User: The target is an FHA domain-containing protein from Cytophagales. The site is mostly loops, with a few strand residues.

Target sequence: MPEVLGWLIVHDEKTASQTFNLKKGLNTVGRISRKSPSDLMIQTEDRYMSRPHCTIEVKINKMGQVDYVLQDGARQPDGTRKKSQNGTFLNGQEPALHPSEQIYLKDGDTVQIGETKVVLKTYQMSESLQKAHRQVEGTDYTRTILSFN

Starting minibinder: EDRPERRERRAEEYQRIRDEFYEEFREEFREEMRRRGLREGELSPEFLEAMEDSLNRNGQELREVLRTRSPEARREFREALVAELIRRLEEAQ

Computed backbone of the complex, before any changes:
């Protein structure tokens, strides 16, 4: 089983591309911070991104398949979950994820945290970071999620 | 116009509808078990974990169904999900 099971790729008009390895277990994601670091720290001036903002748990099930589970916020030392300030949005859709929702992601899903969009790429569908980047670079940016009728 | 108060109300309404769905799901699942002579207390921890996992795996579809605010779409989705879980329970026994 490879140590890197996927990637989160910042793919956003306002933030330079950045790539993070996903490993088995919990991966907290948030804006870069010395005081409250996330496992995956995005270098950005996006003030709407929390520290941490969301969590992706990478699990291997009994069949050897890799699951990528998104949840808003992060667990704190006292065992409670602290939600993000501005919400975590999936694939340009309102409403934001409720902090109790645990959503299984698919290859290519886009997660918006603050004003920043990141794309999940799974090892199974890409087999390499180079292929993952080519797949992401060939896609348009996810639409703004403020349109909700 | 999408004022913050309207967005907050829509999010709260969505959460209420989501909670109602889970209650309806649990009630229907219990009823289907009762119809087949099964008791909720006889479910293995492994099956309960698999049930939660199945619900979470269908989470993106559930969000889409609930966003439509269609009672018919919600009922159809719930019935299909219950039927799938009942099928898995029968296969495990």
């Amino acid at each position: 089983m490879p140590e890197v099971l996927g990637w989160l790729i910042v793919h956003d008009e306002k933030t330079a591309s950045q790539t993070f390895n996903l490993k088995k277990g919990l991966n907290t994601v948030g804006r870069i911070s010395r005081k409250s670091p996330s496992d995956l720290m995005i270098q950005t001036e996006d003030r709407y991104m929390s520290r941490p903002h969301c969590t992706i748990e990478v699990k291997i099930n009994k069949m050897g398949q890799v699951d990528y589970v998104l949840q808003d916020g992060a667990r704190q030392p006292d065992g409670t979950r602290k939600k993000s300030q501005n919400g975590t949005f999936l694939n340009g859709q309102e409403p934001a994820l409720h902090p109790s929702e645990q959503i299984y992601l698919k290859d290519g899903d886009t997660v918006q945290i603050g004003e920043t969009k990141v794309v999940l790429k799974t090892y199974q569908m890409s087999e390499s970071l180079q292929k993952a980047h080519r797949q992401v670079e060939g896609t348009d940016y996810t639409r703004t999620i403020l349109s909700f009728n | 116009e999408d004022r913050p108060e309207r967005r907050e109300r829509r999010a709260e309404e969505y959460q209420r509808i989501r909670d109602e769905f889970y209650e309806e799901f649990r009630e229907e699942f219990r009823e289907e078990m009762r119809r087949r002579g099964l008791r909720e207390g006889e479910l293995s921890p492994e099956f309960l974990e698999a049930m939660e996992d199945s619900l979470n795996r269908n989470g993106q579809e559930l969000r889409e169904v609930l966003r439509t605010r269609s009672p018919e779409a919600r009922r159809e989705f719930r019935e299909a999900l219950v039927a799938e879980l009942i099928r898995r329970l029968e296969e495990a026994q």

Reply: Every structure and binding outcome here is computed, and none is measured. Each design is compared with the parent sequence, the best so far.

User: Binder Asn56, in helix 2, rests against target Tyr104. Does Asn56 to Val leave binding unchanged?

Reply: No, predicted binding goes down, so the parent stays. Valine touches target Val69, Gln102 and Tyr104, so lost contacts don't explain the drop.

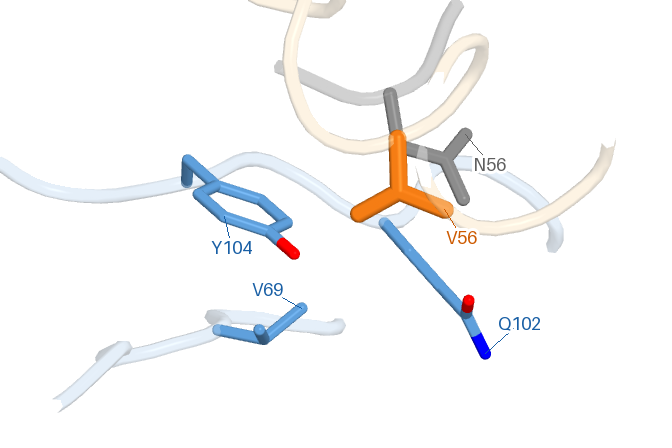
Asn56 to Val near target Val69, Gln102 and Tyr104, with the old side chain gray, the new orange and the target blue. Here and below, any dashes link polar atoms that lie close in one sampled model; the text counts only contacts that most of the models share.

User: In helix 2, Arg63 bonds to the target's Glu101 and Pro95 backbone, while Arg67 meets its Gln93, Pro95 and Glu94 backbone. Imagine Asn56 to Gln, Arg63 to Ser and Arg67 to Lys together. How would affinity compare?

Reply: Predicted affinity is far lower, with no reliable placement, and the parent stays. Losing the arginines' bonds may contribute.

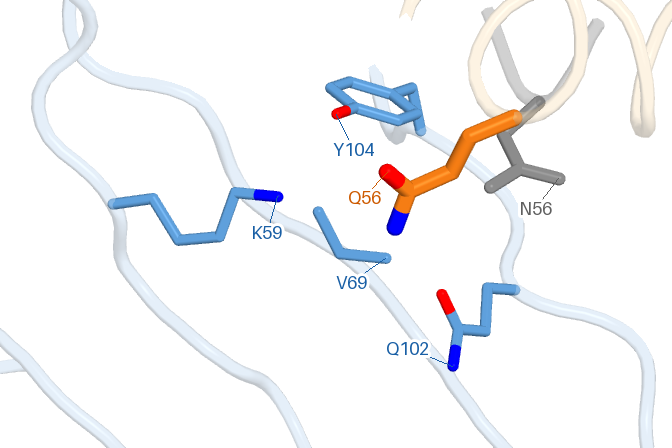
Asn56 to Gln, overlaid on the parent's pose, near target Gln102 and Tyr104.

User: Gln60, in helix 2, touches target Leu90 and Ile103 and hydrogen-bonds to Lys106, Asp109 and the Tyr104 backbone. Is Gln60 to Met an upgrade or a downgrade?

Reply: A large predicted downgrade, so it is dropped. No convincing complex forms, probably because methionine cannot supply those hydrogen bonds.

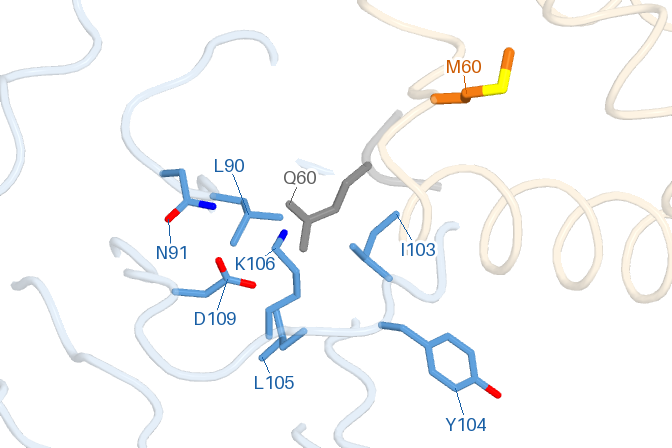
Gln60 to Met, overlaid on the parent's pose, near target Tyr104, Lys106 and Asp109.

User: In helix 1, Ala11 grazes target Pro95 and Arg18 salt-bridges target Glu101. Do Ala11 to Gln and Arg18 to Tyr improve complementarity?

Reply: Yes, modelled binding improves, and this becomes the parent sequence. Gln11 lies against target Pro95 and Ala96, bonding to the latter's backbone, while Tyr18 covers target His98 and Glu101. Binder Tyr14 and Asp19 gain hydrogen bonds to Glu101 and His98, respectively. Broader loop coverage may explain the joint gain.

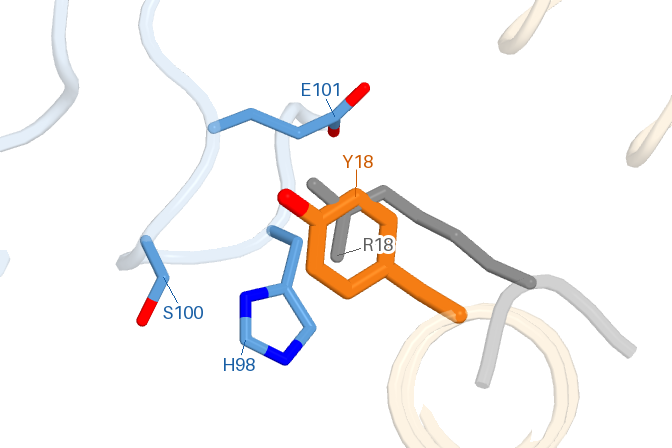
Arg18 to Tyr beside target His98, Ser100 and Glu101.

User: Binder Arg63 now bonds to the target's Gln93 and Pro95 backbones, touches Leu97 and pairs with Glu101. Tell me whether Arg63 to Glu leaves binding better or worse.

Reply: Far worse in the prediction, with no dependable pose, so the parent stays. Glutamate cannot donate those backbone bonds and probably repels Glu101.

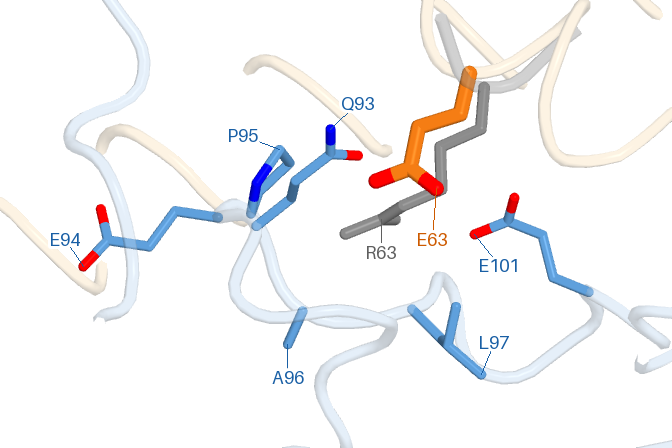
Arg63 to Glu, overlaid on the parent's pose, near target Gln93, Pro95 and Glu101.

User: Binder Arg7 touches target Glu94, Tyr14 meets target Pro95 and Glu101, and Arg67 lines the same loop. Do Arg7 to Gln, Tyr14 to Ile and Arg67 to Asp leave binding unchanged?

Reply: No, computed binding falls sharply, without a credible pose, and the parent stays. Lost hydrogen bonds and added negative charge near Glu94 could both matter.

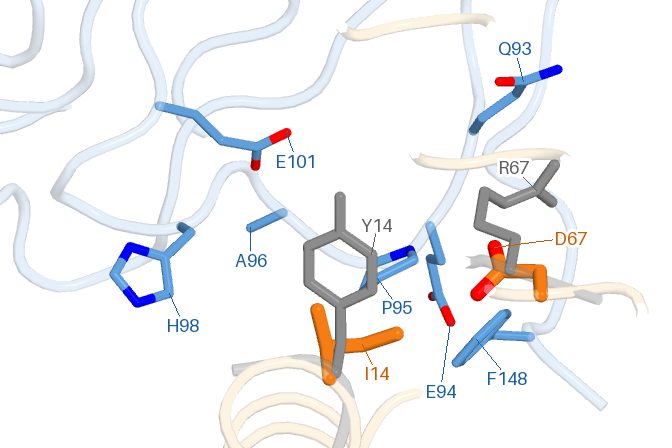
Tyr14 to Ile and Arg67 to Asp, overlaid on the parent's pose, near target Glu94, Pro95 and Glu101.

User: Binder Gly59 brushes target Ile103, and Asn56 touches target Gln102 and Tyr104. Imagine Arg7 to Phe, Asn56 to Leu and Gly59 to Glu. How would affinity compare?

Reply: Expected affinity is far lower, so the parent stays. Phe7 and Leu56 keep their predecessors' partners, but Glu59 sits against target Glu101, and binder Gln60 loses its bonds to target Tyr104 and Lys106. Charge repulsion is one plausible cause.

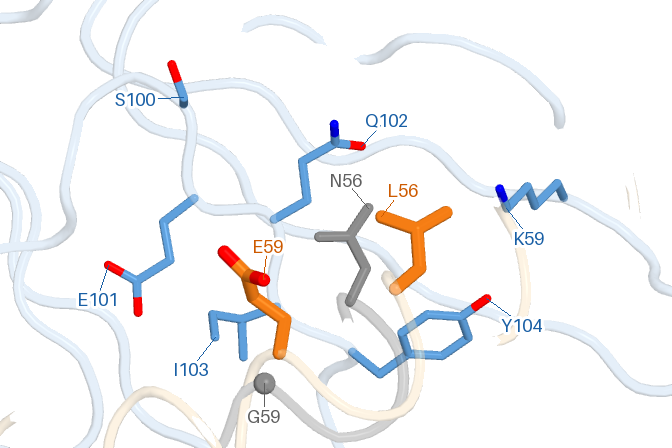
Asn56 to Leu and Gly59 to Glu near target Glu101, Gln102 and Tyr104.

User: Asp2, in a binder loop, bonds to target Ser147 near Glu94. Binder Leu66 skims target Phe148, which Arg67 also touches. Is Asp2 to Leu, Leu66 to Ile and Arg67 to Met an upgrade or a downgrade?

Reply: Neither; a predicted sideways move, so the parent stays. Leu2 and Ile66 make no lasting contact, while Met67 retains target Pro95. Several polar links disappear, perhaps offset by less repulsion near Glu94.

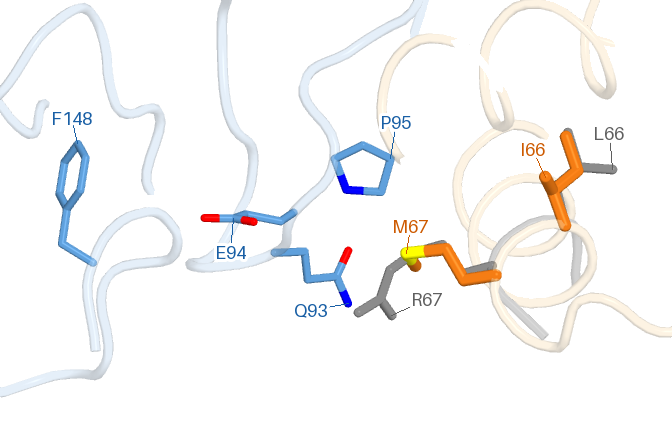
Arg67 to Met and Leu66 to Ile near target Pro95 and Phe148.

User: In helix 1, Gln15 touches target His98, and Glu12 has no steady partner. Do Asp2 to Leu, Glu12 to Arg and Gln15 to Asn improve complementarity?

Reply: Yes, predicted binding improves, giving a new parent sequence. Asn15 keeps His98, Leu2 and Arg12 hold no stable contacts, and binder Arg10 loses its salt bridge to target Glu94. The contacts offer little explanation, though shedding negative charge may suit this acidic loop.

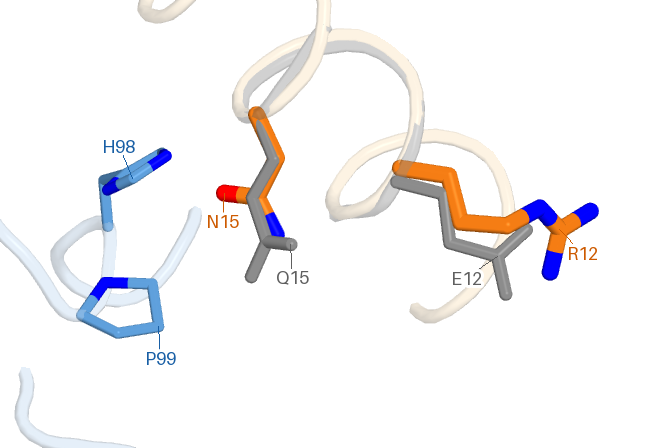
Gln15 to Asn and Glu12 to Arg with target His98 and Pro99.

User: Binder Arg63 and Arg67 still hold the target backbone around Pro95. Tell me whether Arg63 to Val with Arg67 to His binds better or worse.

Reply: Much worse, as modelled, and the parent stays. His67 keeps the bond to target Glu94's backbone, but Val63 scarcely reaches target Glu101 and Ile103. Losing Arg63's network probably contributes.

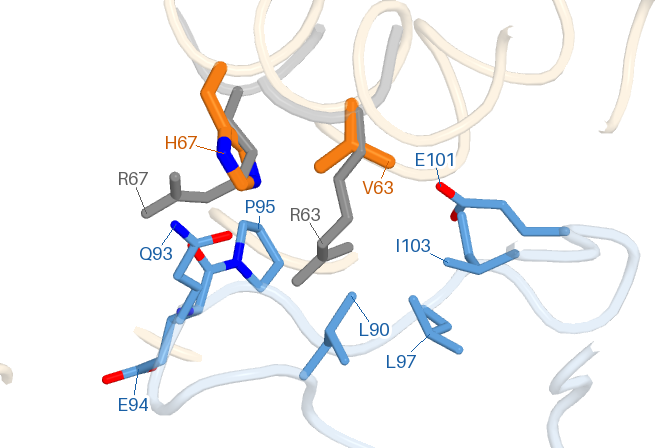
Arg63 to Val and Arg67 to His near target Glu94, Pro95 and Glu101.

User: Glu90, in binder helix 3, has no regular target contact. Does Glu90 to Asp leave binding unchanged?

Reply: Yes, predicted binding is about unchanged, and the parent stays. Aspartate also lacks a partner, which likely explains it.

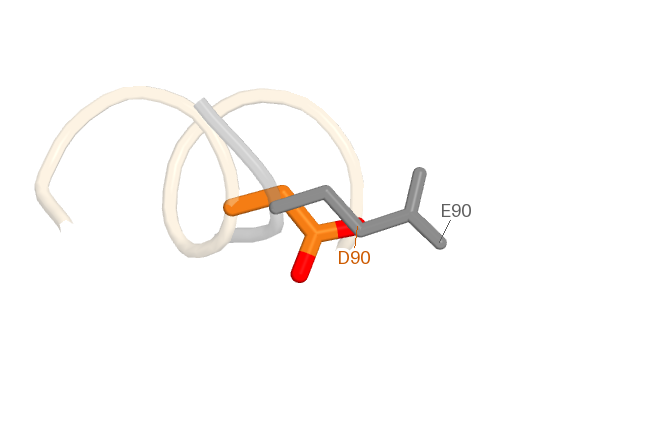
Glu90 to Asp, with no target residue close enough to draw.

User: Binder Asn15 touches target His98, and Arg63 pairs with target Glu101. Imagine Asn15 to Phe with Arg63 to Lys. How would affinity compare?

Reply: Computed affinity is lower, so neither is kept. Phe15 adds target Pro99, and Lys63 bonds to the target's Pro95 and Ala96 backbones but misses the salt bridge. Positive charge alone may not suffice, though neither replacement is isolated.

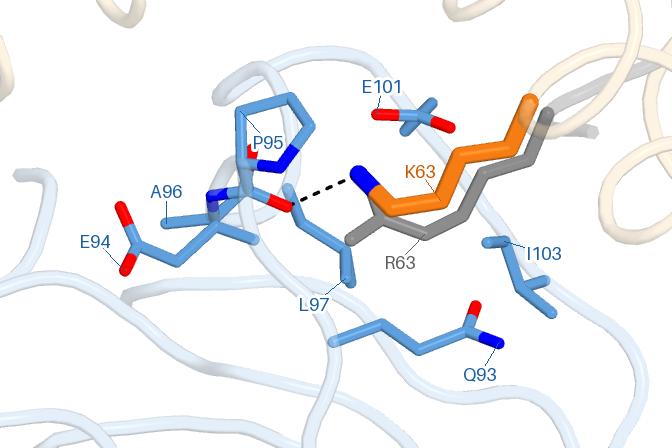
Arg63 to Lys near target Pro95, Ala96 and Glu101.

User: Given that arginine's backbone bonds and salt bridge, is Arg63 to Ser alone an upgrade or a downgrade?

Reply: A predicted downgrade, and the parent stays. Serine hydrogen-bonds to target Glu101 but seems too short to reach the loop backbone as well.

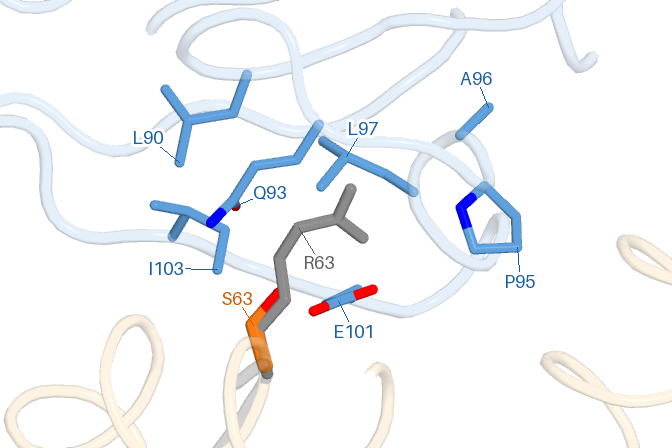
Arg63 to Ser near target Pro95, Leu97 and Glu101.

User: Binder Gln60 still bonds to the target's Lys106, Asp109 and Tyr104 backbone. Does Gln60 to Arg improve complementarity?

Reply: Yes, modelled binding improves, and this becomes the parent sequence. Arginine keeps the backbone bond and forms a salt bridge with Asp109, which apparently outweighs lying against the positive Lys106.

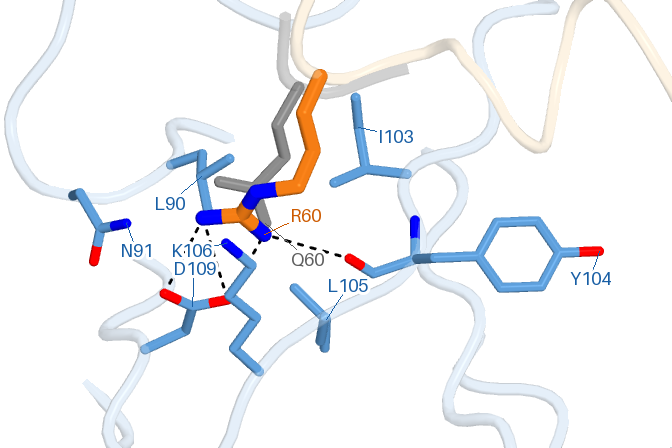
Gln60 to Arg near target Tyr104, Lys106 and Asp109.

User: Binder Asp19 touches and hydrogen-bonds to target His98. Tell me whether Asp19 to Asn leaves binding better or worse.

Reply: Neither; predicted binding looks about equal, and the parent stays. Asparagine keeps the hydrogen bond, suggesting the charge is dispensable.

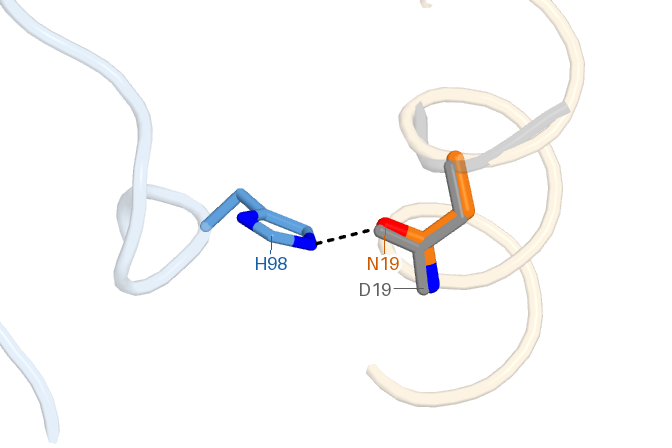
Asp19 to Asn beside target His98.

User: Binder Arg7, Asn15 and Arg60 meet target Glu94, His98 and Asp109, respectively. Do Arg7 to Pro, Asn15 to Asp and Arg60 to Gln leave binding unchanged?

Reply: No, expected binding goes down, so the parent stays. Pro7 touches target Ser147, Asp15 keeps His98, and Gln60 recovers its earlier contacts. Giving up the Asp109 salt bridge probably contributes.

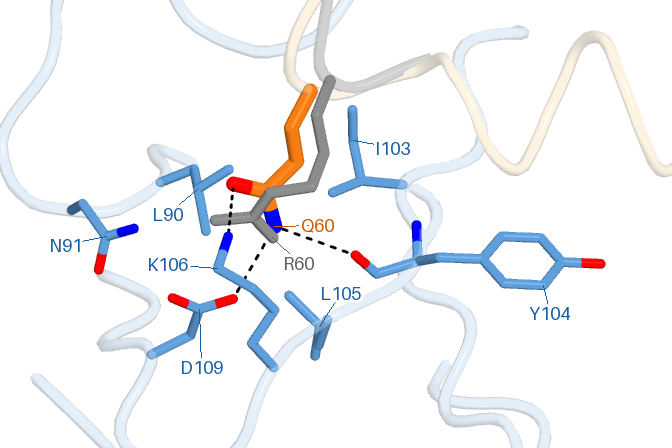
Arg60 to Gln near target Tyr104, Lys106 and Asp109.

User: Binder Asp19 holds target His98, and Arg60 holds target Tyr104 and Asp109. Imagine Asp19 to Pro with Arg60 to Ala. How would affinity compare?

Reply: Predicted affinity is far lower, and neither is kept. Pro19 hardly reaches His98, and Ala60 only grazes target Ile103. The lost polar bonds probably matter, and proline may also distort helix 1.

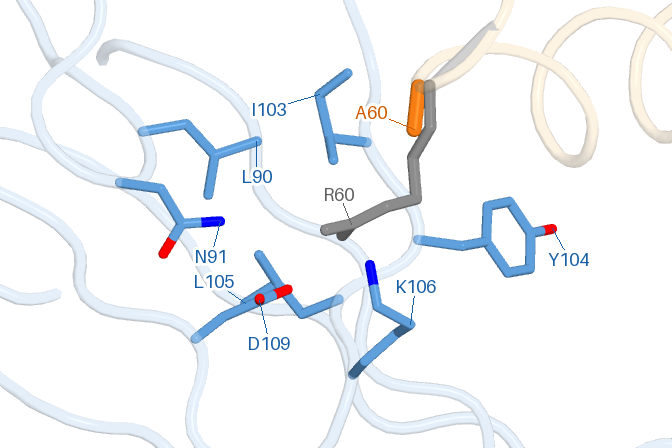
Arg60 to Ala near target Ile103, Tyr104 and Asp109.

User: Which design is best overall?

Reply: The one carrying Asp2 to Leu, Ala11 to Gln, Glu12 to Arg, Gln15 to Asn, Arg18 to Tyr and Gln60 to Arg. It is predicted to bind far better than the start, with a confidently modelled interface.

Final sequence: ELRPERRERRQREYNRIYDEFYEEFREEFREEMRRRGLREGELSPEFLEAMEDSLNRNGRELREVLRTRSPEARREFREALVAELIRRLEEAQ

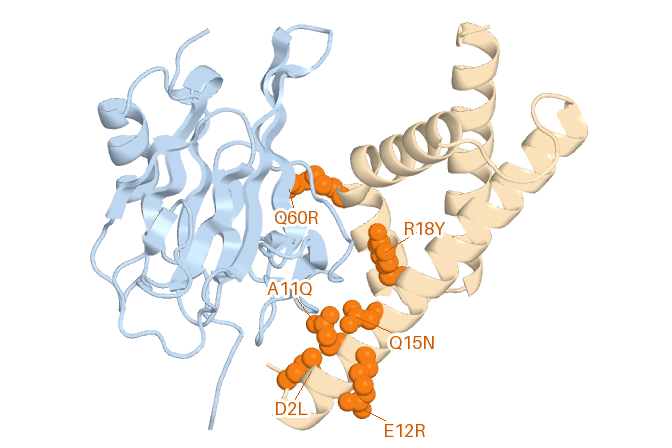
The final complex, with the target pale blue, the binder pale orange and side chains that differ from the start as orange spheres.

User: What does this target want from a binder?

Reply: The predictions favor long, positive hydrogen-bond donors on helix 2: Arg60 for the target's Asp109 and Tyr104 backbone, and Arg63 for its Glu101 and the backbone around Pro95. Binder Arg67 supports that loop, though methionine is tolerated there in one combination.

On helix 1, they favor Gln11 and Tyr18 together, alongside Tyr14, covering the target loop from Pro95 to Glu101, with Asp or Asn at binder position 19 bonding to target His98.

They disfavor Met at binder position 60, Val at 56 and short or acidic side chains at 63. With less certainty, since the replacements come in groups, they also argue against acids at 59 or 67 and proline at 19.